The target was a phage tail assembly chaperone protein (TAC) from Lactobacillales, or possibly one domain of it. Its site was a mostly helical surface mixing hydrophobic and charged side chains.

Target sequence: MMSNIFNNTLKSFKSDITGEERDYKVNNAVWIYMDSLFGMNQTEFDKELQNGSNAAMAKFTTSVMKANGLDVTYEEVMENTTPKSVVKFYNDFFDIAFQADLKEAAKKAKAALATRKAR

Starting 78-residue minibinder: GLFDDILELSRSDSIDDQVLLLYELIEYINENDDADPDELQDIFDRVWPKVKDNEPVRHLAYAARATIKFLREAQARR

Structure prediction before any mutation:
């Protein structure tokens, strides 16, 4: 029996992409599944996205689901999700993963824009 | 409106403005399935050089570009 030596709280996001709301942890295990299922590391994934691959986002979504203990395949994800829901899932993951405060930056910009328009 | 704000933001060199623009592009498309994907793509193409080297913003840009592509594909199926 392996003891759990990790007591850090992993960040997560909520998504109803499967038809019910679930928590998805953001962790490095996604890259294990990107490699084992699709032969793709992080650099290759970025390159696929730069080339406009829609399939890459769905493969990433599959790998996040696998990293969270869901027993799904890429084909099942493609058959049971819309493109819009895959893009939202992808975006929600990366908002957490980068911790760049993008939503705070957007809020600041929106307030500044409103001030410019009020003049 | 929202589209006019997107146009104004597209002329800015502020990274905060470009982050807001990318979120608002996604929102605009989600609310306007009749939007012109060519016009939105032109706006995206103006923004892309400003954000492509900023890794967190680049991933938001990927989401925005994918959203424009899906809009175009959905309209073509009509």
């Amino acid at each position: 029996m392996m003891s759990n030596i990790f007591n850090n709280t992993l960040k997560s996001f909520k998504s109803d992409i499967t038809g019910e709301e679930r928590d998805y942890k953001v962790n490095n295990a996604v890259w294990i599944y990107m490699d084992s299922l699709f032969g793709m590391n992080q650099t290759e994934f970025d390159k696929e996205l730069q080339n406009g691959s829609n399939a890459a986002m769905a493969k990433f979504t599959t790998s996040v689901m696998k990293a969270n203990g869901l027993d799904v395949t890429y084909e099942e994800v493609m058959e049971n999700t819309t493109p819009k829901s895959v893009v939202k899932f992808y975006n929600d993951f990366f908002d957490i993963a980068f911790q760049a405060d993008l939503k705070e930056a957007a809020k600041k910009a929106k307030a500044a824009l409103a001030t410019r328009k009020a003049r | 409106g929202l589209f006019d704000d997107i146009l104004e933001l597209s002329r800015s060199d502020s990274i905060d403005d470009q982050v807001l623009l990318l979120y608002e592009l996604i929102e605009y498309i989600n609310e306007n399935d009749d939007a012109d994907p060519d016009e939105l793509q032109d706006i995206f193409d103006r923004v892309w050089p400003k954000v492509k080297d900023n890794e967190p913003v680049r991933h938001l840009a990927y989401a925005a570009r994918a959203t424009i592509k899906f809009l175009r594909e959905a309209q073509a199926r009509r």

All structures and outcomes here came from computation, and no affinity was measured. Binder helix 4 lay against the target around D46, M57, V87, Y90 and F98, while helices 1 and 2 mainly met the target's stretch from L102 to K117. Each candidate was made from and compared with the reference, meaning the best design so far. Replacements always refer to the binder.

The first candidate combined Y to V at position 23 with N to E at position 30, and was predicted to be harmful to binding. On helix 2, Y23 had hydrogen-bonded to target D95 and packed against L102, K103 and A106, whereas the short valine only grazed A106. Glutamate also lost the contact N30 had made with target K84. Neither loss could be blamed separately.

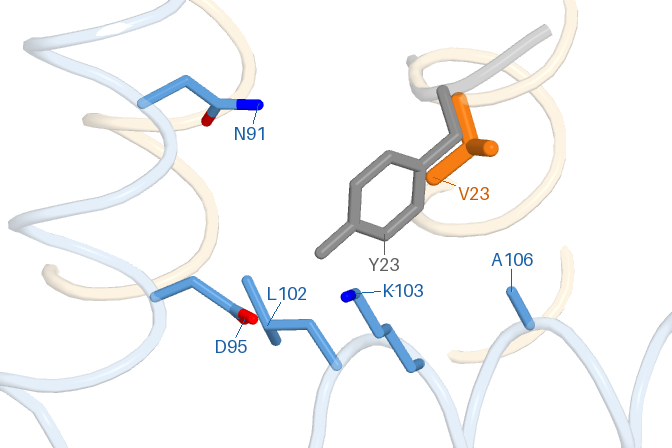
Y to V at position 23 near target D95, L102, K103 and A106, with the old side chain gray, the new one orange and target residues blue. Here and below, any dashes link polar atoms that lie close in one sampled model; a bond that most other predictions lack is treated as absent in the text.

With D to E at position 16 and P to F at position 56, predicted affinity was lower than the reference's. The longer acid on helix 2 still touched target A105 but lost the salt bridge to K108. On helix 4, phenylalanine met target F98 and A100 just as proline had, while neighboring binder E55 lost its hold on F98. The extra bulk found no new partners, though the cause remained unresolved.

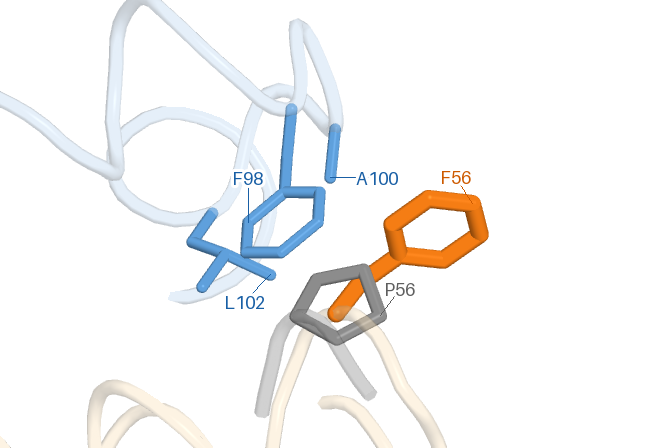
P to F at position 56, with target F98, A100 and L102.

T to M at position 67, on helix 4, was probably a wash for predicted binding. Threonine had hardly reached target V87, and the longer, flexible methionine packed against both V87 and K84. Binder N30 lost its own K84 contact, which may have offset the gain.

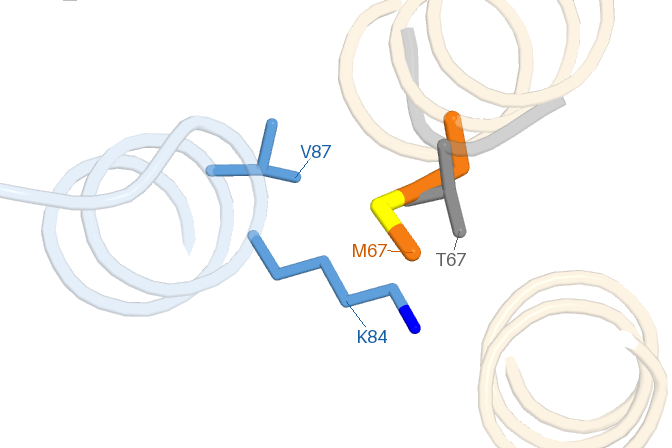
T to M at position 67, with target K84 and V87.

Applied to this binder, Y to T at position 62 was predicted to be detrimental. This helix 4 tyrosine had lain across target D46, L49 and Q50, hydrogen-bonding to D46 and Q50. Threonine touched only L49 and Y90, and binder R65 lost its bond to the target's Q50 backbone. A small, branched side chain probably could not cover the surface that the ring had.

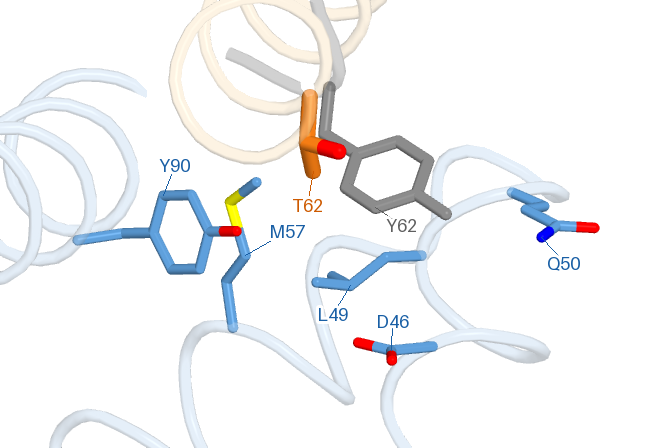
Y to T at position 62, with target D46, L49, Q50 and Y90.

With L to T at position 9 and A to E at position 66, the binder was expected to bind far worse. On helix 1, threonine gave up most of the leucine's packing against target L113, and binder E8 lost its salt bridge to R116. On helix 4, glutamate still met target M57, but put a charge against a hydrophobic side chain where a methyl group had sat. Either change could have been costly.

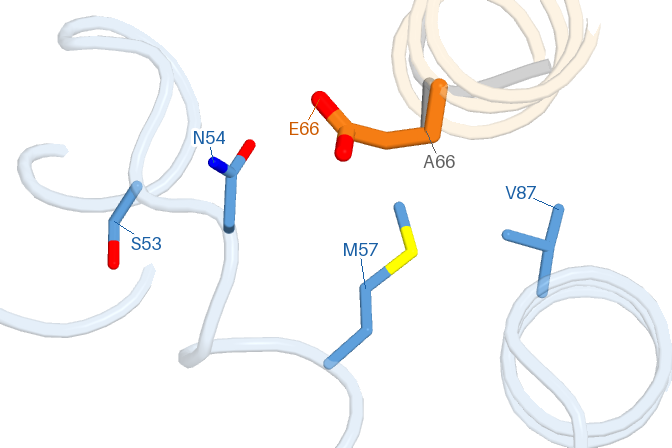
A to E at position 66, with target N54, M57 and V87.

The candidate with T to M at position 67 and F to I at position 70 was predicted to bind more tightly than the reference. Methionine again packed against target K84 and V87. Further along helix 4, isoleucine met target P83 and K84, where phenylalanine had met N54, P83 and V87. Binder A66 now reached target V87, and Y62 and H59 gained contacts with target Y90, suggesting that the smaller side chain let the helix settle better. Since methionine alone had been neutral, isoleucine made the difference, by itself or in partnership with it. Both were carried into the new reference.

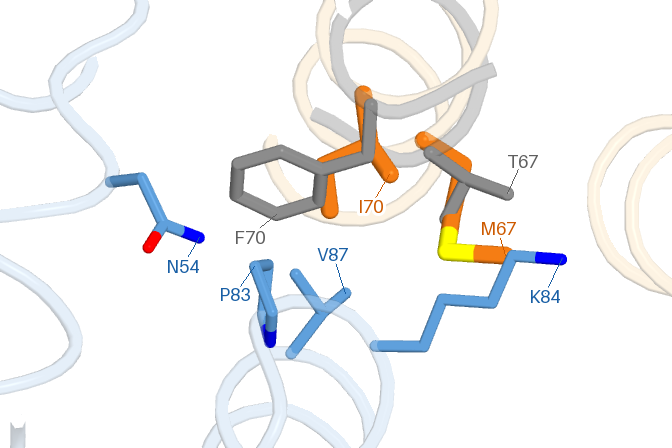
F to I at position 70 and T to M at position 67, with target N54, P83, K84 and V87.

Y to E at position 23 was inconsequential for predicted binding. Glutamate only brushed target L102 and A106, giving up the ring's packing on them and K103, while binder V19 picked up target A105. The ring was apparently dispensable in this background.

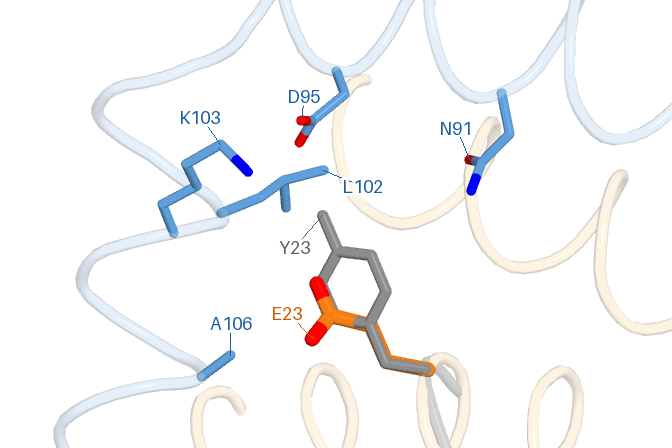
Y to E at position 23, with target L102, K103 and A106.

For Y to V at position 62 together with I to Y at position 70, predicted affinity was far lower. Valine kept target L49 and Y90 but lost D46 and Q50, and binder R58 lost its salt bridge to D46. Tyrosine at 70 retained target P83 but not K84. Removing the ring at 62 echoed the threonine result, although the bulkier residue at 70 may have shared the blame.

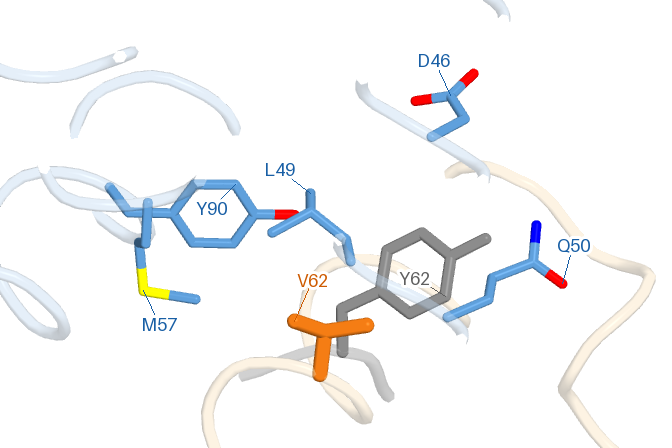
Y to V at position 62, with target D46, L49, Q50 and Y90.

D to S at position 16 probably changed little in modelled binding. In this reference the aspartate packed against target A105 without a steady salt bridge, so little seemed to be sacrificed when serine merely skimmed A105 and A109.

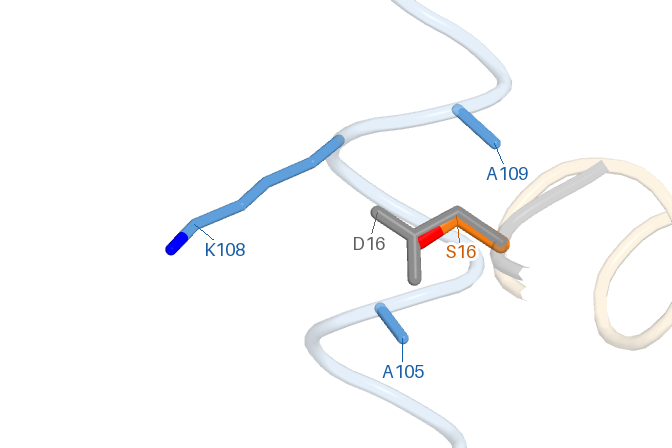
D to S at position 16, with target A105, K108 and A109.

E to W at position 24, on helix 2, was predicted to be neutral. Glutamate had scarcely touched target K110, whereas the large indole packed against K110 and L113. Binder H59 lost a backbone hydrogen bond with target Y90, but the contacts did not clearly explain why the added packing brought no benefit.

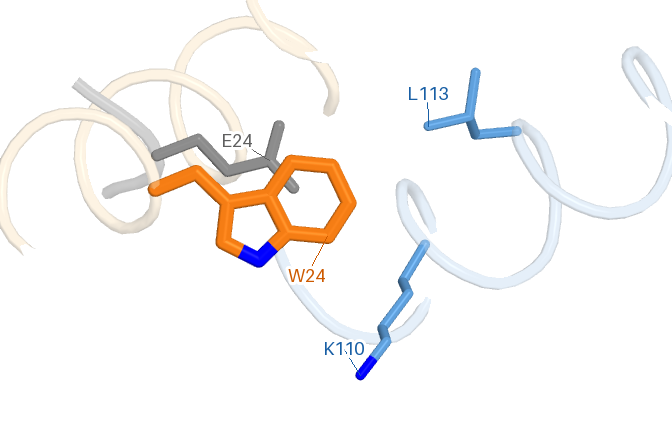
E to W at position 24, with target K110 and L113.

With A to G at position 63, the binder was expected to bind about the same. The alanine on helix 4 had rested on target Y90 and N91, and glycine left only faint contacts with those residues, M57 and V87. The methyl group seemed to contribute little despite its central location.

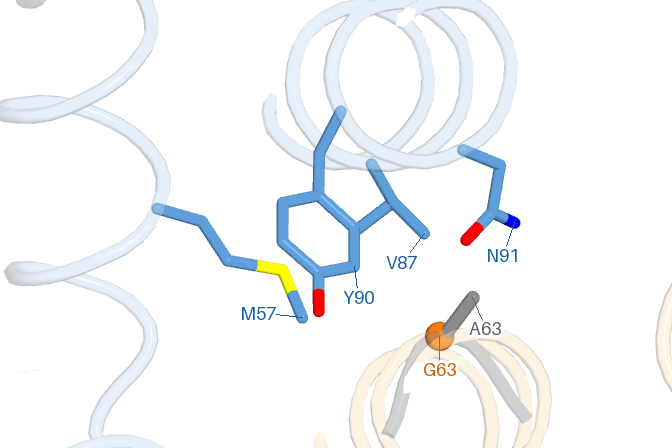
A to G at position 63, with target M57, V87, Y90 and N91.

The binder with D to S at position 5 was predicted to hold the target about as well as the reference. Serine on helix 1 lost the salt bridge to target K117 and most of the packing against L113. Ion pairs at an interface's edge compete with water, which may explain the tolerance.

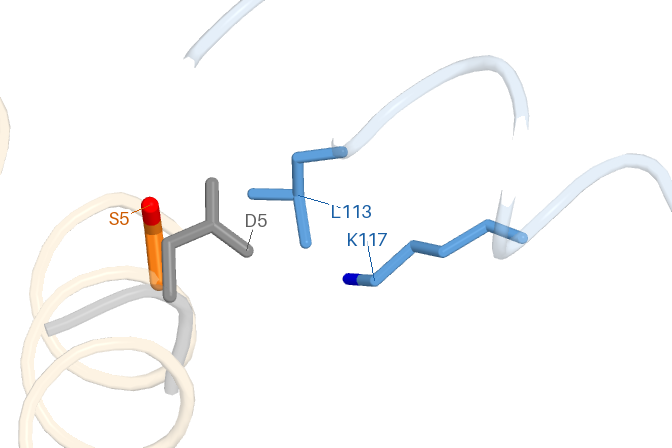
D to S at position 5, with target L113 and K117.

Y to Q at position 23 plus E to A at position 55 made little difference to predicted binding. Glutamine made only slight contact with target L102 and A106, and alanine on helix 4 nearly let go of target F98. Nearby contacts shuffled, with binder L60 losing target L102 and V19 gaining A105. Neither original side chain appeared essential.

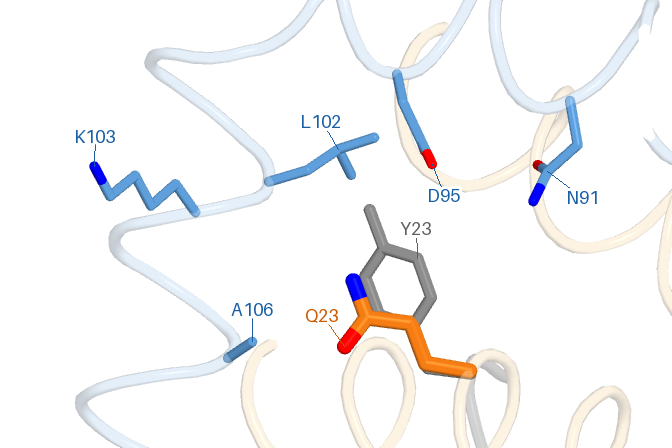
Y to Q at position 23, with target L102, K103 and A106.

With D to Y at position 17 and R to F at position 65, predicted affinity was similar to the reference's. On helix 2, tyrosine swapped a salt bridge to target R116 for a hydrogen bond and added packing against A109. On helix 4, phenylalanine gave up arginine's bond to the target's Q50 backbone and lay against Q50, N51 and G52. These looked like even trades, though opposing effects could have cancelled.

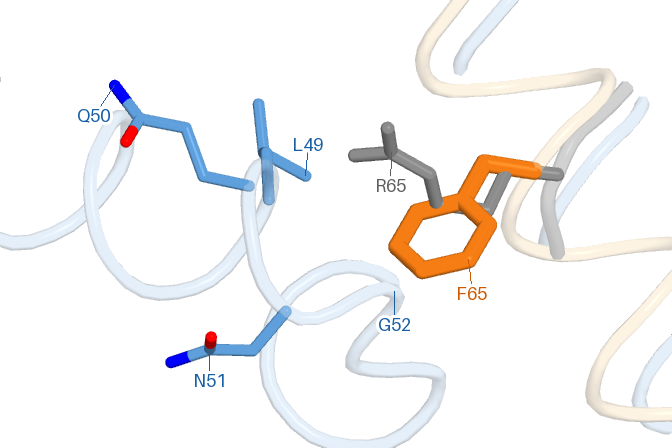
R to F at position 65, with target Q50, N51 and G52.

P to K at position 56 was another probable wash in the predictions. Proline had packed against target F98, A100 and L102, and lysine kept only A100. Binder H59 gained contacts with target N91 and D95, including hydrogen bonds to D95, which may have compensated.

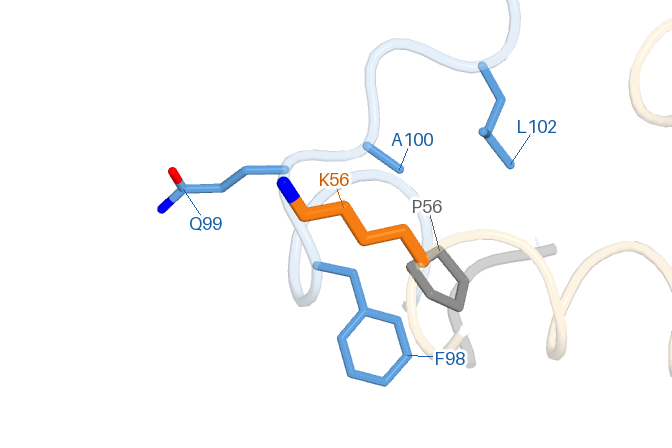
P to K at position 56, with target F98, A100 and L102.

R to L at position 65 was predicted to leave binding about unchanged. Leucine could not donate a side-chain hydrogen bond to the target's Q50 backbone, but it packed against Q50 and G52. As with phenylalanine, covering this spot seemed to serve about as well as bonding to it.

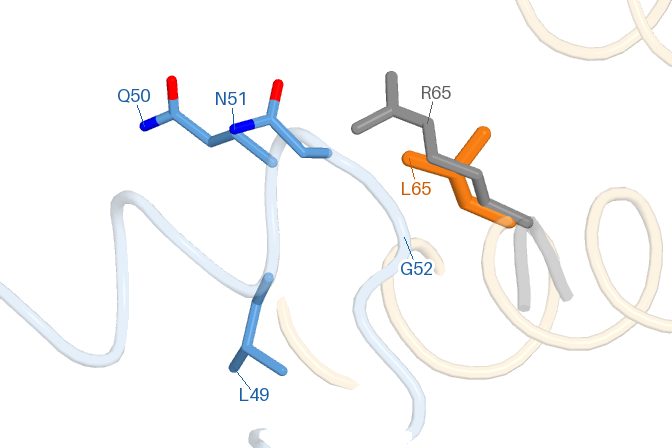
R to L at position 65, with target Q50, N51 and G52.

Given D to N at position 16 and Y to F at position 62, the binder was expected to bind much as before. Asparagine kept the contact with target A105. Phenylalanine lost the hydrogen bonds to target D46 and Q50 but preserved the packing on D46, L49, Q50 and Y90. Set beside threonine and valine, this suggested that the ring mattered more than its hydroxyl.

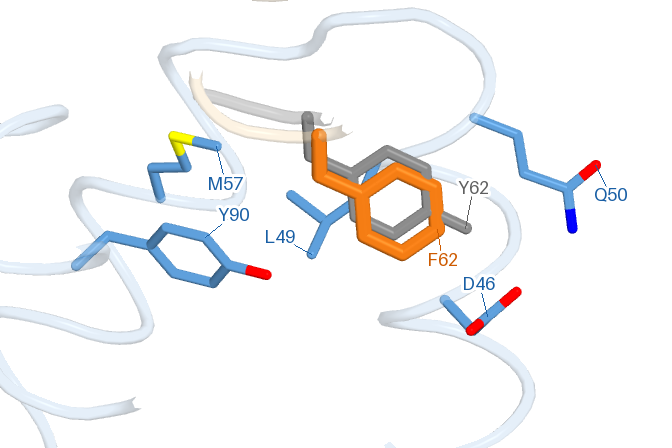
Y to F at position 62, with target D46, L49, Q50 and Y90.

The binder with L to K at position 60 was predicted to bind more tightly than the reference. The leucine on helix 4 had packed against target L102. Lysine instead formed a salt bridge with target D95 and a hydrogen bond with N91, while binder V19 kept covering target L102 and gained A105 and A106. A long, positive side chain probably suited this spot because it could reach two polar partners that leucine could not satisfy. This candidate became the reference.

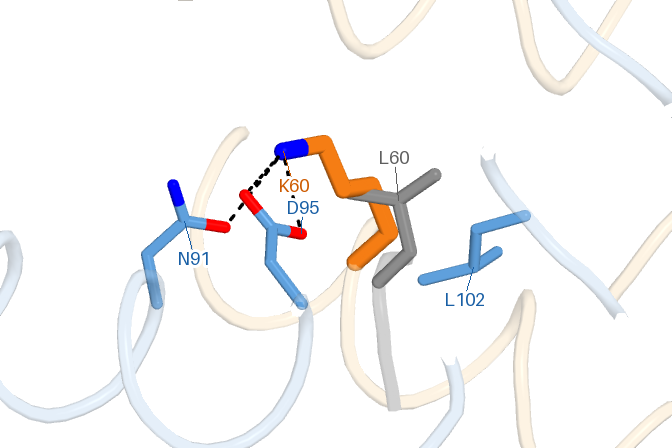
L to K at position 60, with target N91, D95 and L102.

Y to W at position 23 was inconsequential for predicted binding. Tryptophan packed against the same target residues as tyrosine, D95, L102 and A106, so the larger ring added no partner and the reference stayed.

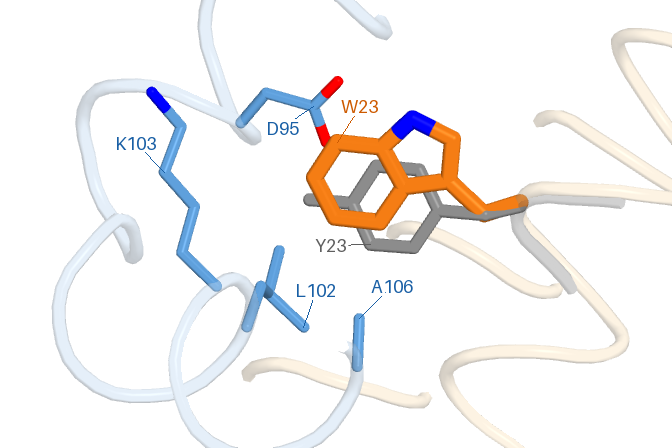
Y to W at position 23, with target D95, L102 and A106.

The best design overall therefore carried L to K at position 60, T to M at position 67 and F to I at position 70, all on helix 4. It had a confidently modelled interface and was predicted to bind far better than the start.

Final sequence: GLFDDILELSRSDSIDDQVLLLYELIEYINENDDADPDELQDIFDRVWPKVKDNEPVRHKAYAARAMIKILREAQARR

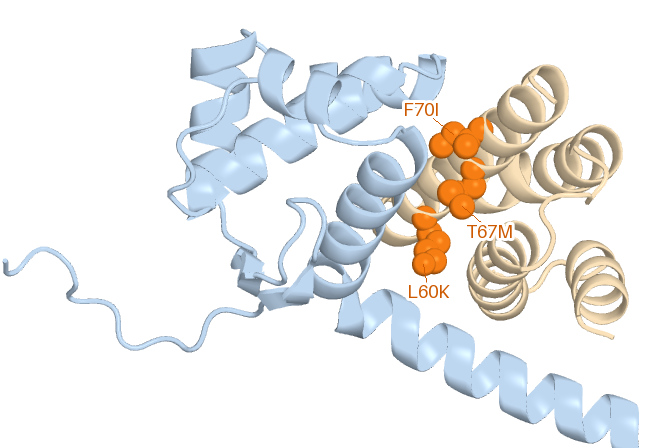
The whole final complex, with the target pale blue, the binder pale orange and the side chains that differ from the start as orange spheres.

For this target, the predictions favored getting helix 4 to fit. They preferred lysine at binder position 60 to meet target N91 and D95, an aromatic ring at 62 across target D46, L49 and Q50, and isoleucine at 70 with methionine at 67 against target P83, K84 and V87. Binder H59 on target Y90, F94 and F98, R58 on target D46, and V19 and L20 around target A106 also held the modelled interface, but were never replaced.

The predictions disfavored small, branched residues at binder position 62. A charge at 66, a smaller polar residue at 9, and bulky aromatics at 56 or 70 also called for caution, although those replacements were only tried in pairs. Binder positions 5, 16, 17, 23, 24, 55, 63 and 65 each tolerated at least one replacement without a predicted gain, so simply adding hydrophobic bulk around the edges was not rewarded.